# Substitutions in a minibinder designed against a BPSL0067 family protein

The target was a BPSL0067 family protein from Oxalobacteraceae, possibly a single domain of it.

Target sequence: MPHVYKEARQLAGHELVGSGDCVELIKAFAPGLKGVTTLAWRPGEHVVDVAHSLPVGTAIATFEDGQYPQHRTGQHAALFISSAGSGIWVMDQWKNDPKKPVVSLRHIRRQGKHLDGKWRDPSNNAEAFSVIE

Starting binder sequence: DKEIDMVFDFVFELVENGTSPEKAEELAKKVLKFNEKMIKIMKTIFFSMYDELTEKQREVFKIILEKAKEVQ

The predicted pose of the binder on its target:
């Protein structure tokens, strides 16, 4: 079941939530994910395949092998805003990025896969995102 | 908030199609009907998107913002 924050558009310019880590935005605003560990997140629909019909504010994230990755870097979570151009627009936050001092809009382009079939640069690749369920 | 939704729809149309001369003229006419609240929201969205826009998109957006000052 997708988790939709219908007022996601109103978050533009909002101060960073918690430590500023991307998942804290999701845990603060996505209904049904408040207080839910990222270990419990499961991938739903692949975002680029359903972007035309995806509600504004749907919680999305990068997944590897059916789980939200627990790596030091390379994973991301955001609220879906729009499908446009060669990618998607999201509302997100990013800890310790001087270009993102607040919750703000970001355009994430499609970047395809490496030769081994893994998504290129998952946190910056629209094709690496699935709906959080 | 209906005004936030209206401004977002406007902004995304501007970003996607605003470099077309015909569409830019249409959008310039629409912004003249925006109230002060809608213009403030539009500025917030523009600065939120700024680093993600092409230079041409930024130029079009700045022209639209200058047009909006004519109604204030």
């Amino acid at each position: 079941m997708p988790h939709v924050y219908k007022e996601a558009r109103q978050l533009a310019g909002h101060e960073l939530v918690g430590s500023g880590d991307c998942v804290e935005l999701i845990k603060a605003f996505a209904p049904g994910l408040k207080g839910v560990t990222t270990l419990a997140w499961r991938p739903g629909e692949h975002v680029v395949d359903v972007a035309h019909s995806l509600p504004v504010g749907t919680a999305i994230a990068t997944f590897e092998d059916g789980q939200y990755p627990q790596h030091r870097t390379g994973q991301h979570a955001a609220l879906f805003i729009s499908s446009a151009g060669s990618g998607i627009w999201v509302m997100d936050q990013w800890k310790n990025d001087p270009k993102k001092p607040v919750v703000s809009l970001r355009h994430i382009r499609r970047q395809g896969k490496h030769l081994d079939g893994k998504w290129r640069d998952p946190s910056n690749n629209a094709e690496a995102f699935s709906v959080i369920e | 908030d209906k005004e936030i939704d209206m401004v977002f729809d406007f902004v995304f149309e501007l970003v996607e199609n605003g470099t077309s001369p015909e569409k830019a003229e249409e959008l310039a006419k629409k912004v003249l009907k925006f109230n002060e609240k809608m213009i403030k929201i539009m500025k917030t969205i523009f600065f939120s998107m700024y680093d993600e826009l092409t230079e041409k998109q930024r130029e079009v957006f700045k022209i639209i913002l200058e047009k909006a000052k004519e109604v204030q």

All structures and binding effects described here were predicted computationally, not measured.

## 1. F12M and T19D

The first mutant combined F12M and T19D. In binder helix 1, F12 had packed against target I81, S82 and W89, while the loop residue T19 made no lasting contact. The pair was computed to be favorable and became the working design. M12 retained only W89, and D19 stayed clear of the target, so the contacts did not explain the gain.

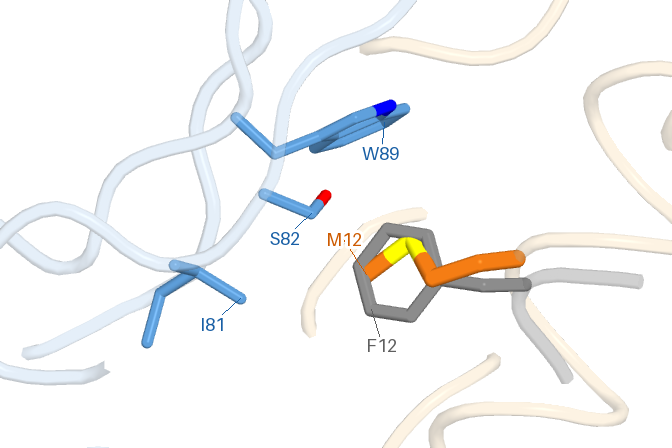
Binder substitution F12M beside target I81, S82 and W89, with the old side chain gray, the new one orange and target residues blue. Here and below, any dashes link polar atoms that lie close in one sampled model; the text goes by what most predictions agree on, which may be fewer bonds.

## 2. D5Q and S48F

D5Q replaced a helix 1 aspartate salt-bridged to target R9, and S48F a helix 3 serine hydrogen-bonded to the backbone of target L105. The mutant was predicted to impair binding severely. It could not be placed reliably on the target, possibly because glutamine lacks the charge and phenylalanine the hydroxyl that those bonds used.

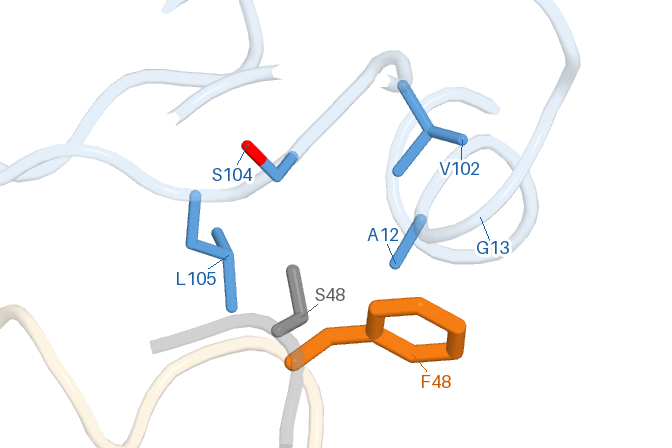
S48F near target A12, S104 and L105.

## 3. D9Y, S48R and M49L

This mutant carried D9Y, S48R and M49L. Binder D9 had formed a salt bridge with target R9, S48 had bonded to the target's L105 backbone, and M49 had rested on target W89 and L105. The combination was predicted to be highly damaging. No dependable binding mode emerged, and lost charge, added bulk or altered packing could each have been responsible.

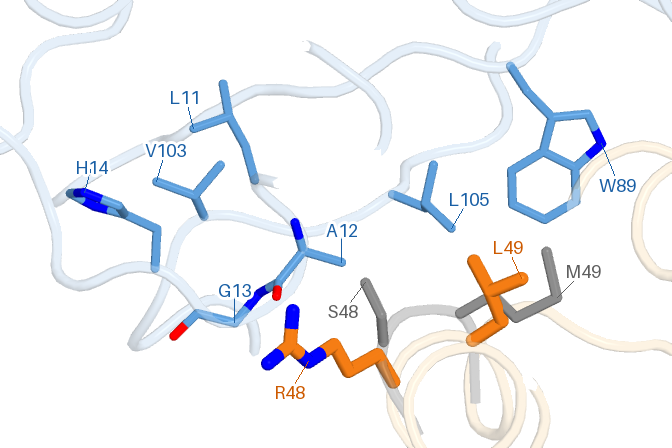
S48R and M49L, overlaid on the earlier design's pose, near target A12, W89 and L105.

## 4. F8M and E16Q

F8M and E16Q altered helix 1, where F8 lay against target R9, I81 and L105, and E16 against target A84. The mutant underperformed badly in silico, and its position on the target was uncertain. A flat ring may suit the surface under F8 better than a flexible chain, although E16Q could also have contributed.

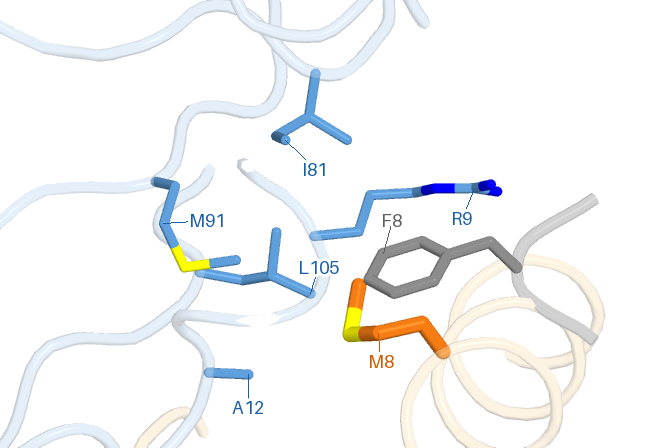
F8M among target R9, I81 and L105.

## 5. E16I and D51W

E16I changed the binder's contact with target A84, and D51W a helix 3 residue that only grazed target K99. The modelled interaction got weaker. W51 packed against K99, but I16 scarcely reached A84. The new packing may not have offset the looser contact and the loss of two acidic side chains.

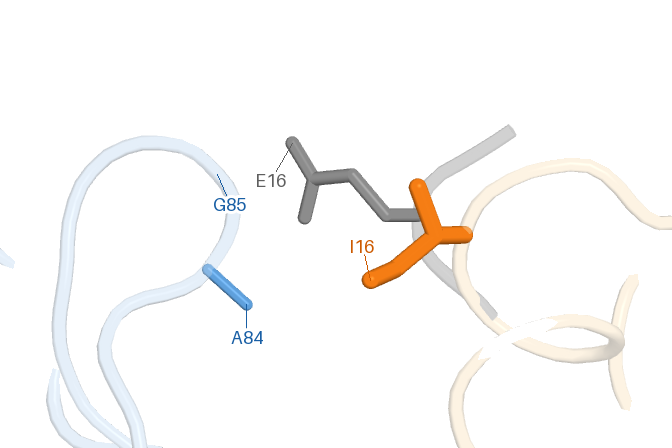
E16I beside target A84 and G85.

## 6. I4L, F8A and E16W

I4L, F8A and E16W all fell in helix 1. The original residues had contacted target Q10 (I4), R9, I81 and L105 (F8), and A84 (E16). The set was computed to be strongly unfavorable and gave no credible complex. Removing the F8 ring plausibly left a hydrophobic gap, though its effect was not isolated.

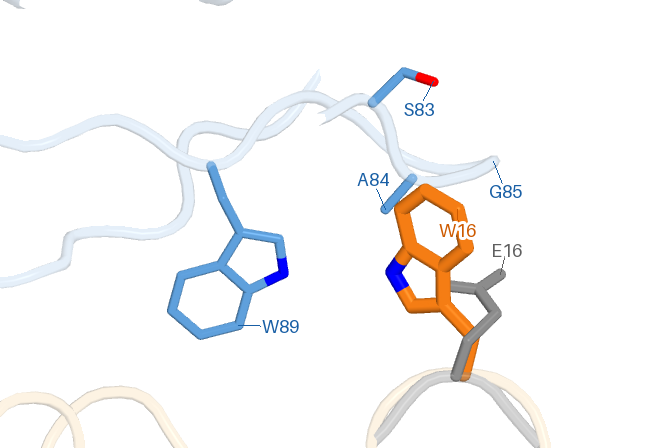
E16W, overlaid on the earlier design's pose, near target A84, G85 and W89.

## 7. E52D

E52D shortened an acidic side chain in helix 3 that had packed on target W89 and R106 and hydrogen-bonded to the H107 backbone. It was predicted to improve binding and joined the working design. D52 kept those interactions, also packed on H107, and gained a salt bridge to target K100. The shorter chain probably positioned its carboxylate better for that lysine.

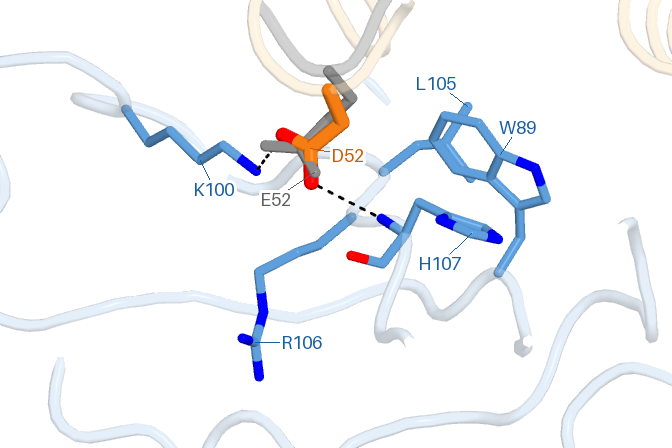
E52D with target W89, K100, R106 and H107.

## 8. D5Y, V15A and E16D

The next mutant combined D5Y, V15A and E16D. Binder D5 had paired with target R9, V15 had brushed W89, and E16 had lain on A84. It underperformed the working design in silico. Y5 merely packed on R9, A15 lost contact, and D16 stayed on A84, while binder S48 stopped packing on target L105. Losing the charge pair was one plausible cause.

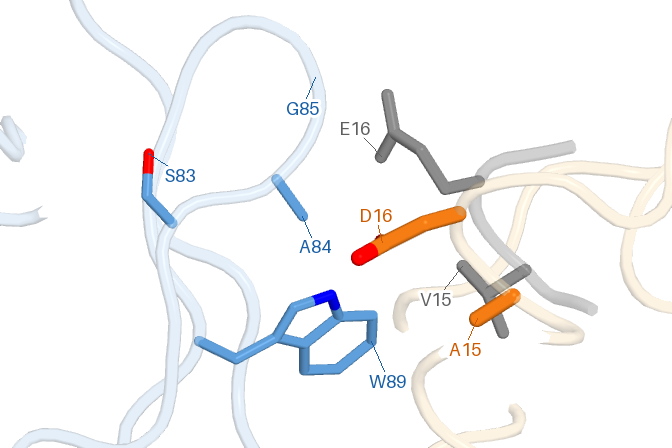
E16D and V15A near target A84 and W89.

## 9. M12L, T44I and I45L

M12L was accompanied by T44I and I45L in helix 3. M12 had packed on target W89 and T44 on target A12, with I45 just reaching L105. The modelled interaction got much weaker. The new residues kept those partners, and L45 also grazed target A12, but binder S48 no longer packed on L105. Such modest shifts hardly explained so large a decline.

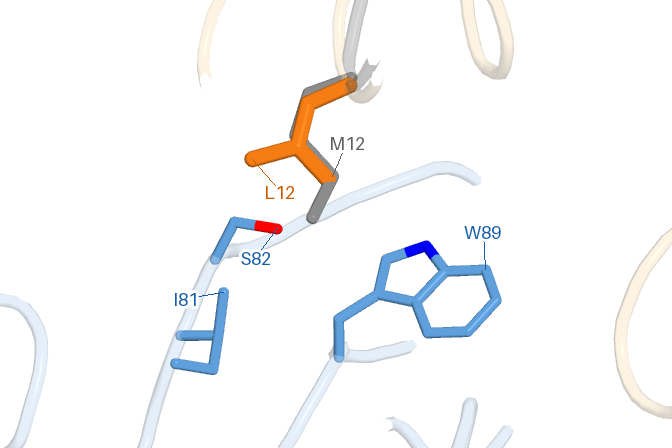
M12L beside target I81, S82 and W89.

## 10. D1Q and F8W

D1Q changed the binder's first residue, which lightly touched target Q10, and F8W enlarged the ring resting on target R9 and L105. The pair was computed to be unfavorable. Q1 made no stable contact. W8 reached target I81 as well, but binder D9 lost its salt bridge to R9, perhaps because the larger ring disturbed the arginine.

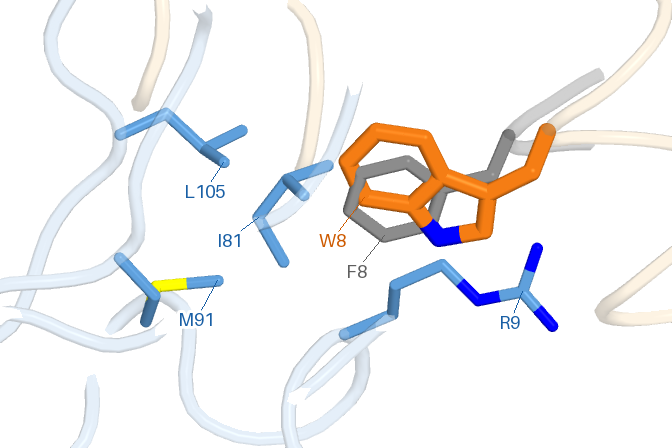
F8W among target R9, I81 and L105.

## 11. K67A

K67A truncated a helix 4 lysine with no persistent target contact. It was predicted to impair binding sharply. A67 was likewise away from the target, yet the salt bridge between binder D52 and target K100 disappeared. The lysine may have supported the binder's geometry indirectly.

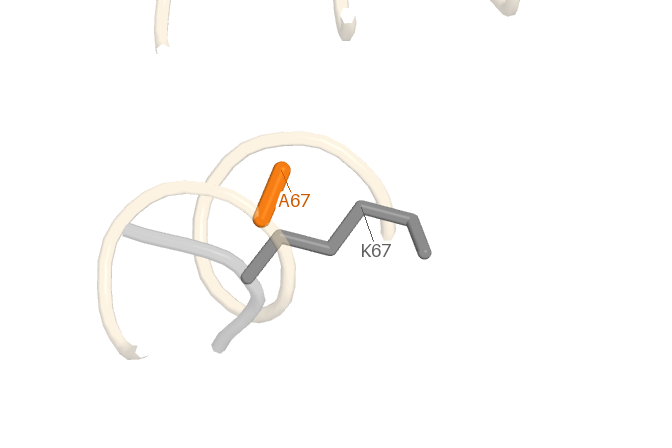
K67A, with no target residue near enough to be drawn.

## 12. M12F, S48M and E59K

M12F restored the original phenylalanine, alongside S48M and E59K. M12 had touched target W89, S48 had packed on L105 and bonded to its backbone, and E59 in helix 4 had no regular partner. The mutant outperformed the working design in silico and replaced it.

F12 covered target I81, S82, A84 and W89, and binder V15 now packed on A84. M48 exchanged L105 for target A12, K59 stayed off the interface, and binder D52 lost its packing on R106. Broader nonpolar contact may have helped, but no substitution could be credited individually.

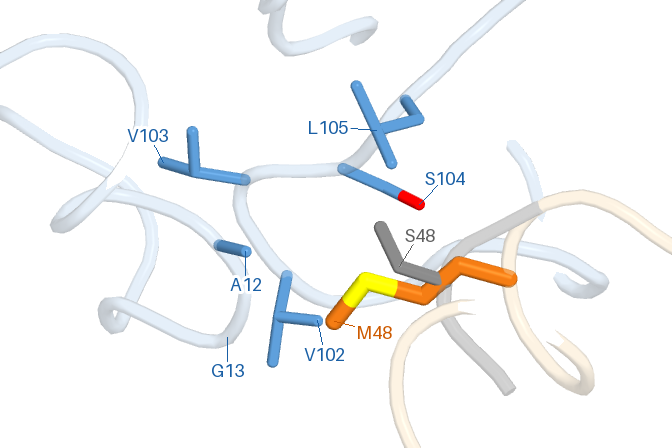
S48M near target A12, S104 and L105.

## 13. D1H, D9W and M49L

This mutant carried D1H, D9W and M49L. Binder D1 had skimmed target Q10, D9 had paired with R9, and M49 had packed on W89 and L105. The combination was predicted to be severely damaging, with no trustworthy placement. As in mutant 3, an aromatic residue at binder position 9 came with M49L, leaving their effects inseparable.

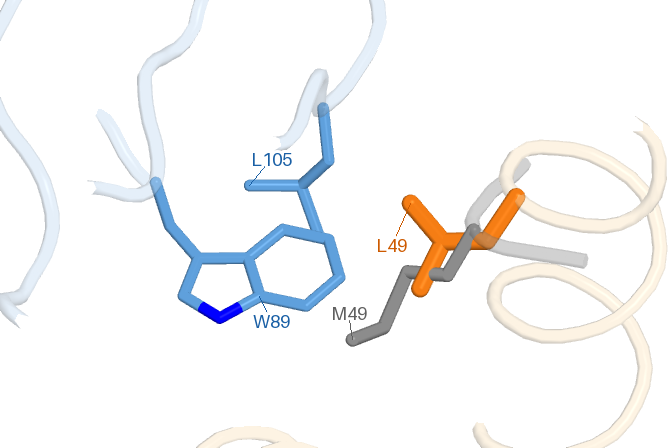
M49L beside target W89 and L105.

## 14. F12L and E16Q

F12L replaced the binder ring spanning target I81, S82, A84 and W89. E16Q neutralized a residue that packed on A84 and now also hydrogen-bonded to the G85 backbone. The modelled interaction became far weaker. L12 retained only S82, Q16 bonded to the S83 backbone instead, and binder V15 left A84. Leucine's shorter, branched chain may have missed W89 here, which both phenylalanine and methionine had reached.

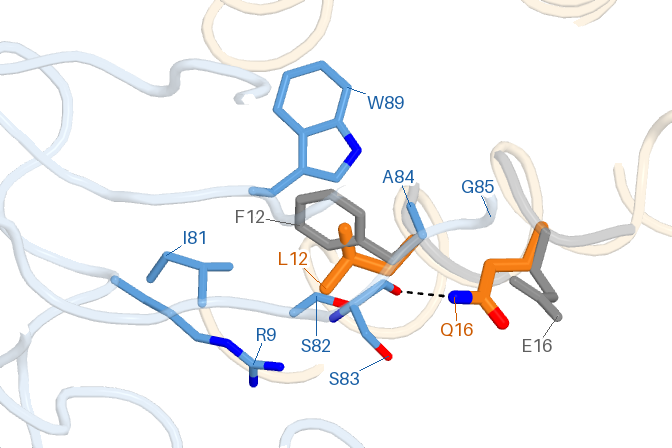
F12L and E16Q near target S82, S83, A84 and W89.

## 15. D1S and M49F

D1S altered the binder's marginal contact with target Q10, and M49F the methionine lying on target W89 and L105. The mutant was computed to be highly unfavorable and adopted no convincing orientation. M49F was the likelier cause, since it changed a much closer contact.

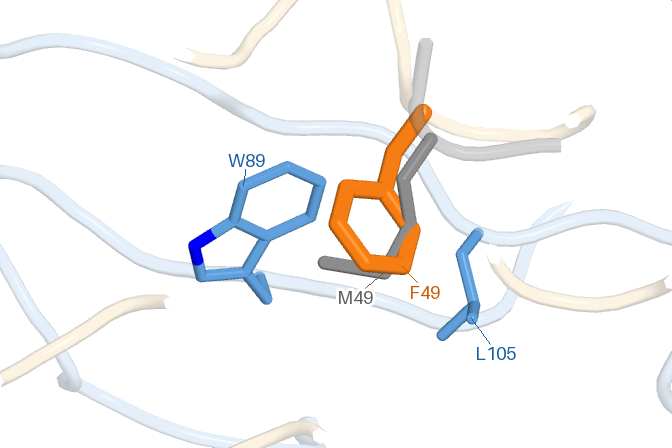
M49F, overlaid on the earlier design's pose, beside target W89 and L105.

## 16. D5E and E16L

D5E lengthened a binder residue paired with target R9, while E16L replaced the one contacting target A84 and G85. Together they were predicted to impair binding greatly, and the arrangement of the complex was unresolved. Leucine could not reproduce the hydrogen bond to G85, and glutamate may have misplaced the charge facing R9.

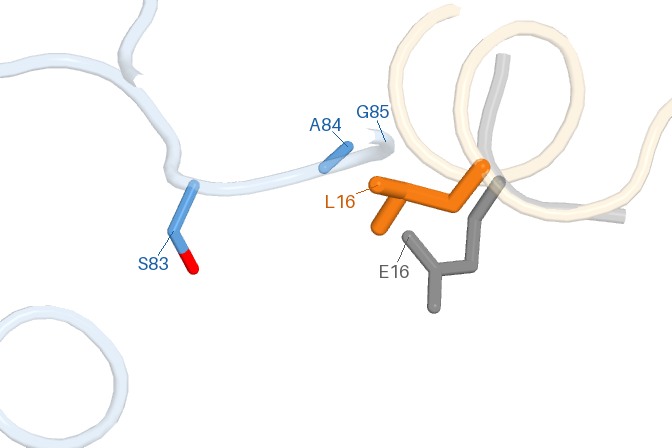
E16L, overlaid on the earlier design's pose, near target S83, A84 and G85.

## 17. M49F

M49F was then made alone, at the binder's contact with target W89 and L105. It was predicted to be very damaging, again leaving no reliable complex. This substitution was therefore sufficient to account for mutant 15. A rigid ring probably could not fit where the flexible methionine had.

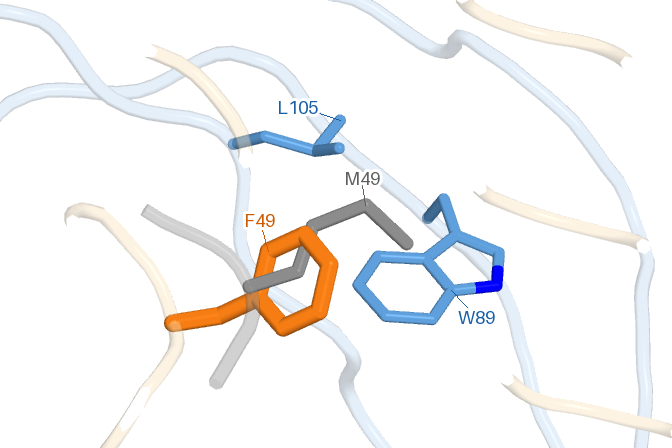
M49F beside target W89 and L105.

## 18. D5N and I64V

D5N removed the charge from a salt bridge with target R9, and I64V trimmed a helix 4 residue outside the interface. The pair was predicted to be advantageous and was retained. N5 hydrogen-bonded to R9, binder D9 kept its salt bridge, and V64 remained apart from the target. Position 5 apparently needed no charge, although either substitution could have supplied the gain.

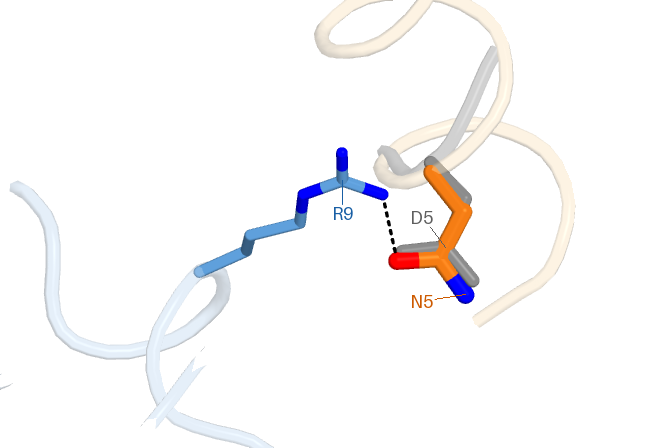
D5N beside target R9.

## The final design and the target's preferences

Mutant 18 was the best overall, retaining D5N, T19D, S48M, E52D, E59K and I64V. It far outperformed the starting binder in silico, and its interface was predicted with confidence.

Final binder sequence: DKEINMVFDFVFELVENGDSPEKAEELAKKVLKFNEKMIKIMKTIFFMMYDDLTEKQRKVFKIVLEKAKEVQ

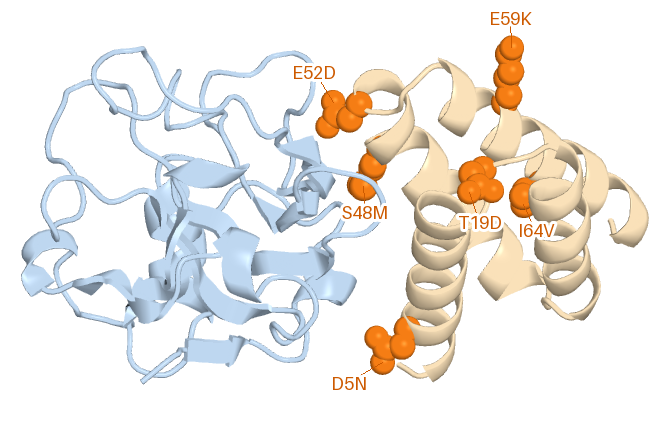
The final complex, with the target pale blue, the binder pale orange and side chains differing from the start as orange spheres.

The predictions favored a hydrophobic core on target I81, W89 and L105, supplied by phenylalanine at binder position 8, phenylalanine or methionine at 12, and methionine at 49. Binder I4, V15, M48 and L53 extended this packing. Around it, they favored D9 and a short polar residue at position 5 facing target R9, E16 against target A84 and G85, and aspartate at 52 for target K100 and the H107 backbone.

The clearest substitutions to avoid were M49F and the remote K67A, each predicted to be strongly damaging alone. Leucine at binder position 12 or 49, phenylalanine or arginine at 48, and every tested replacement of F8, D9 or E16 also fared poorly, though only in combination with other substitutions.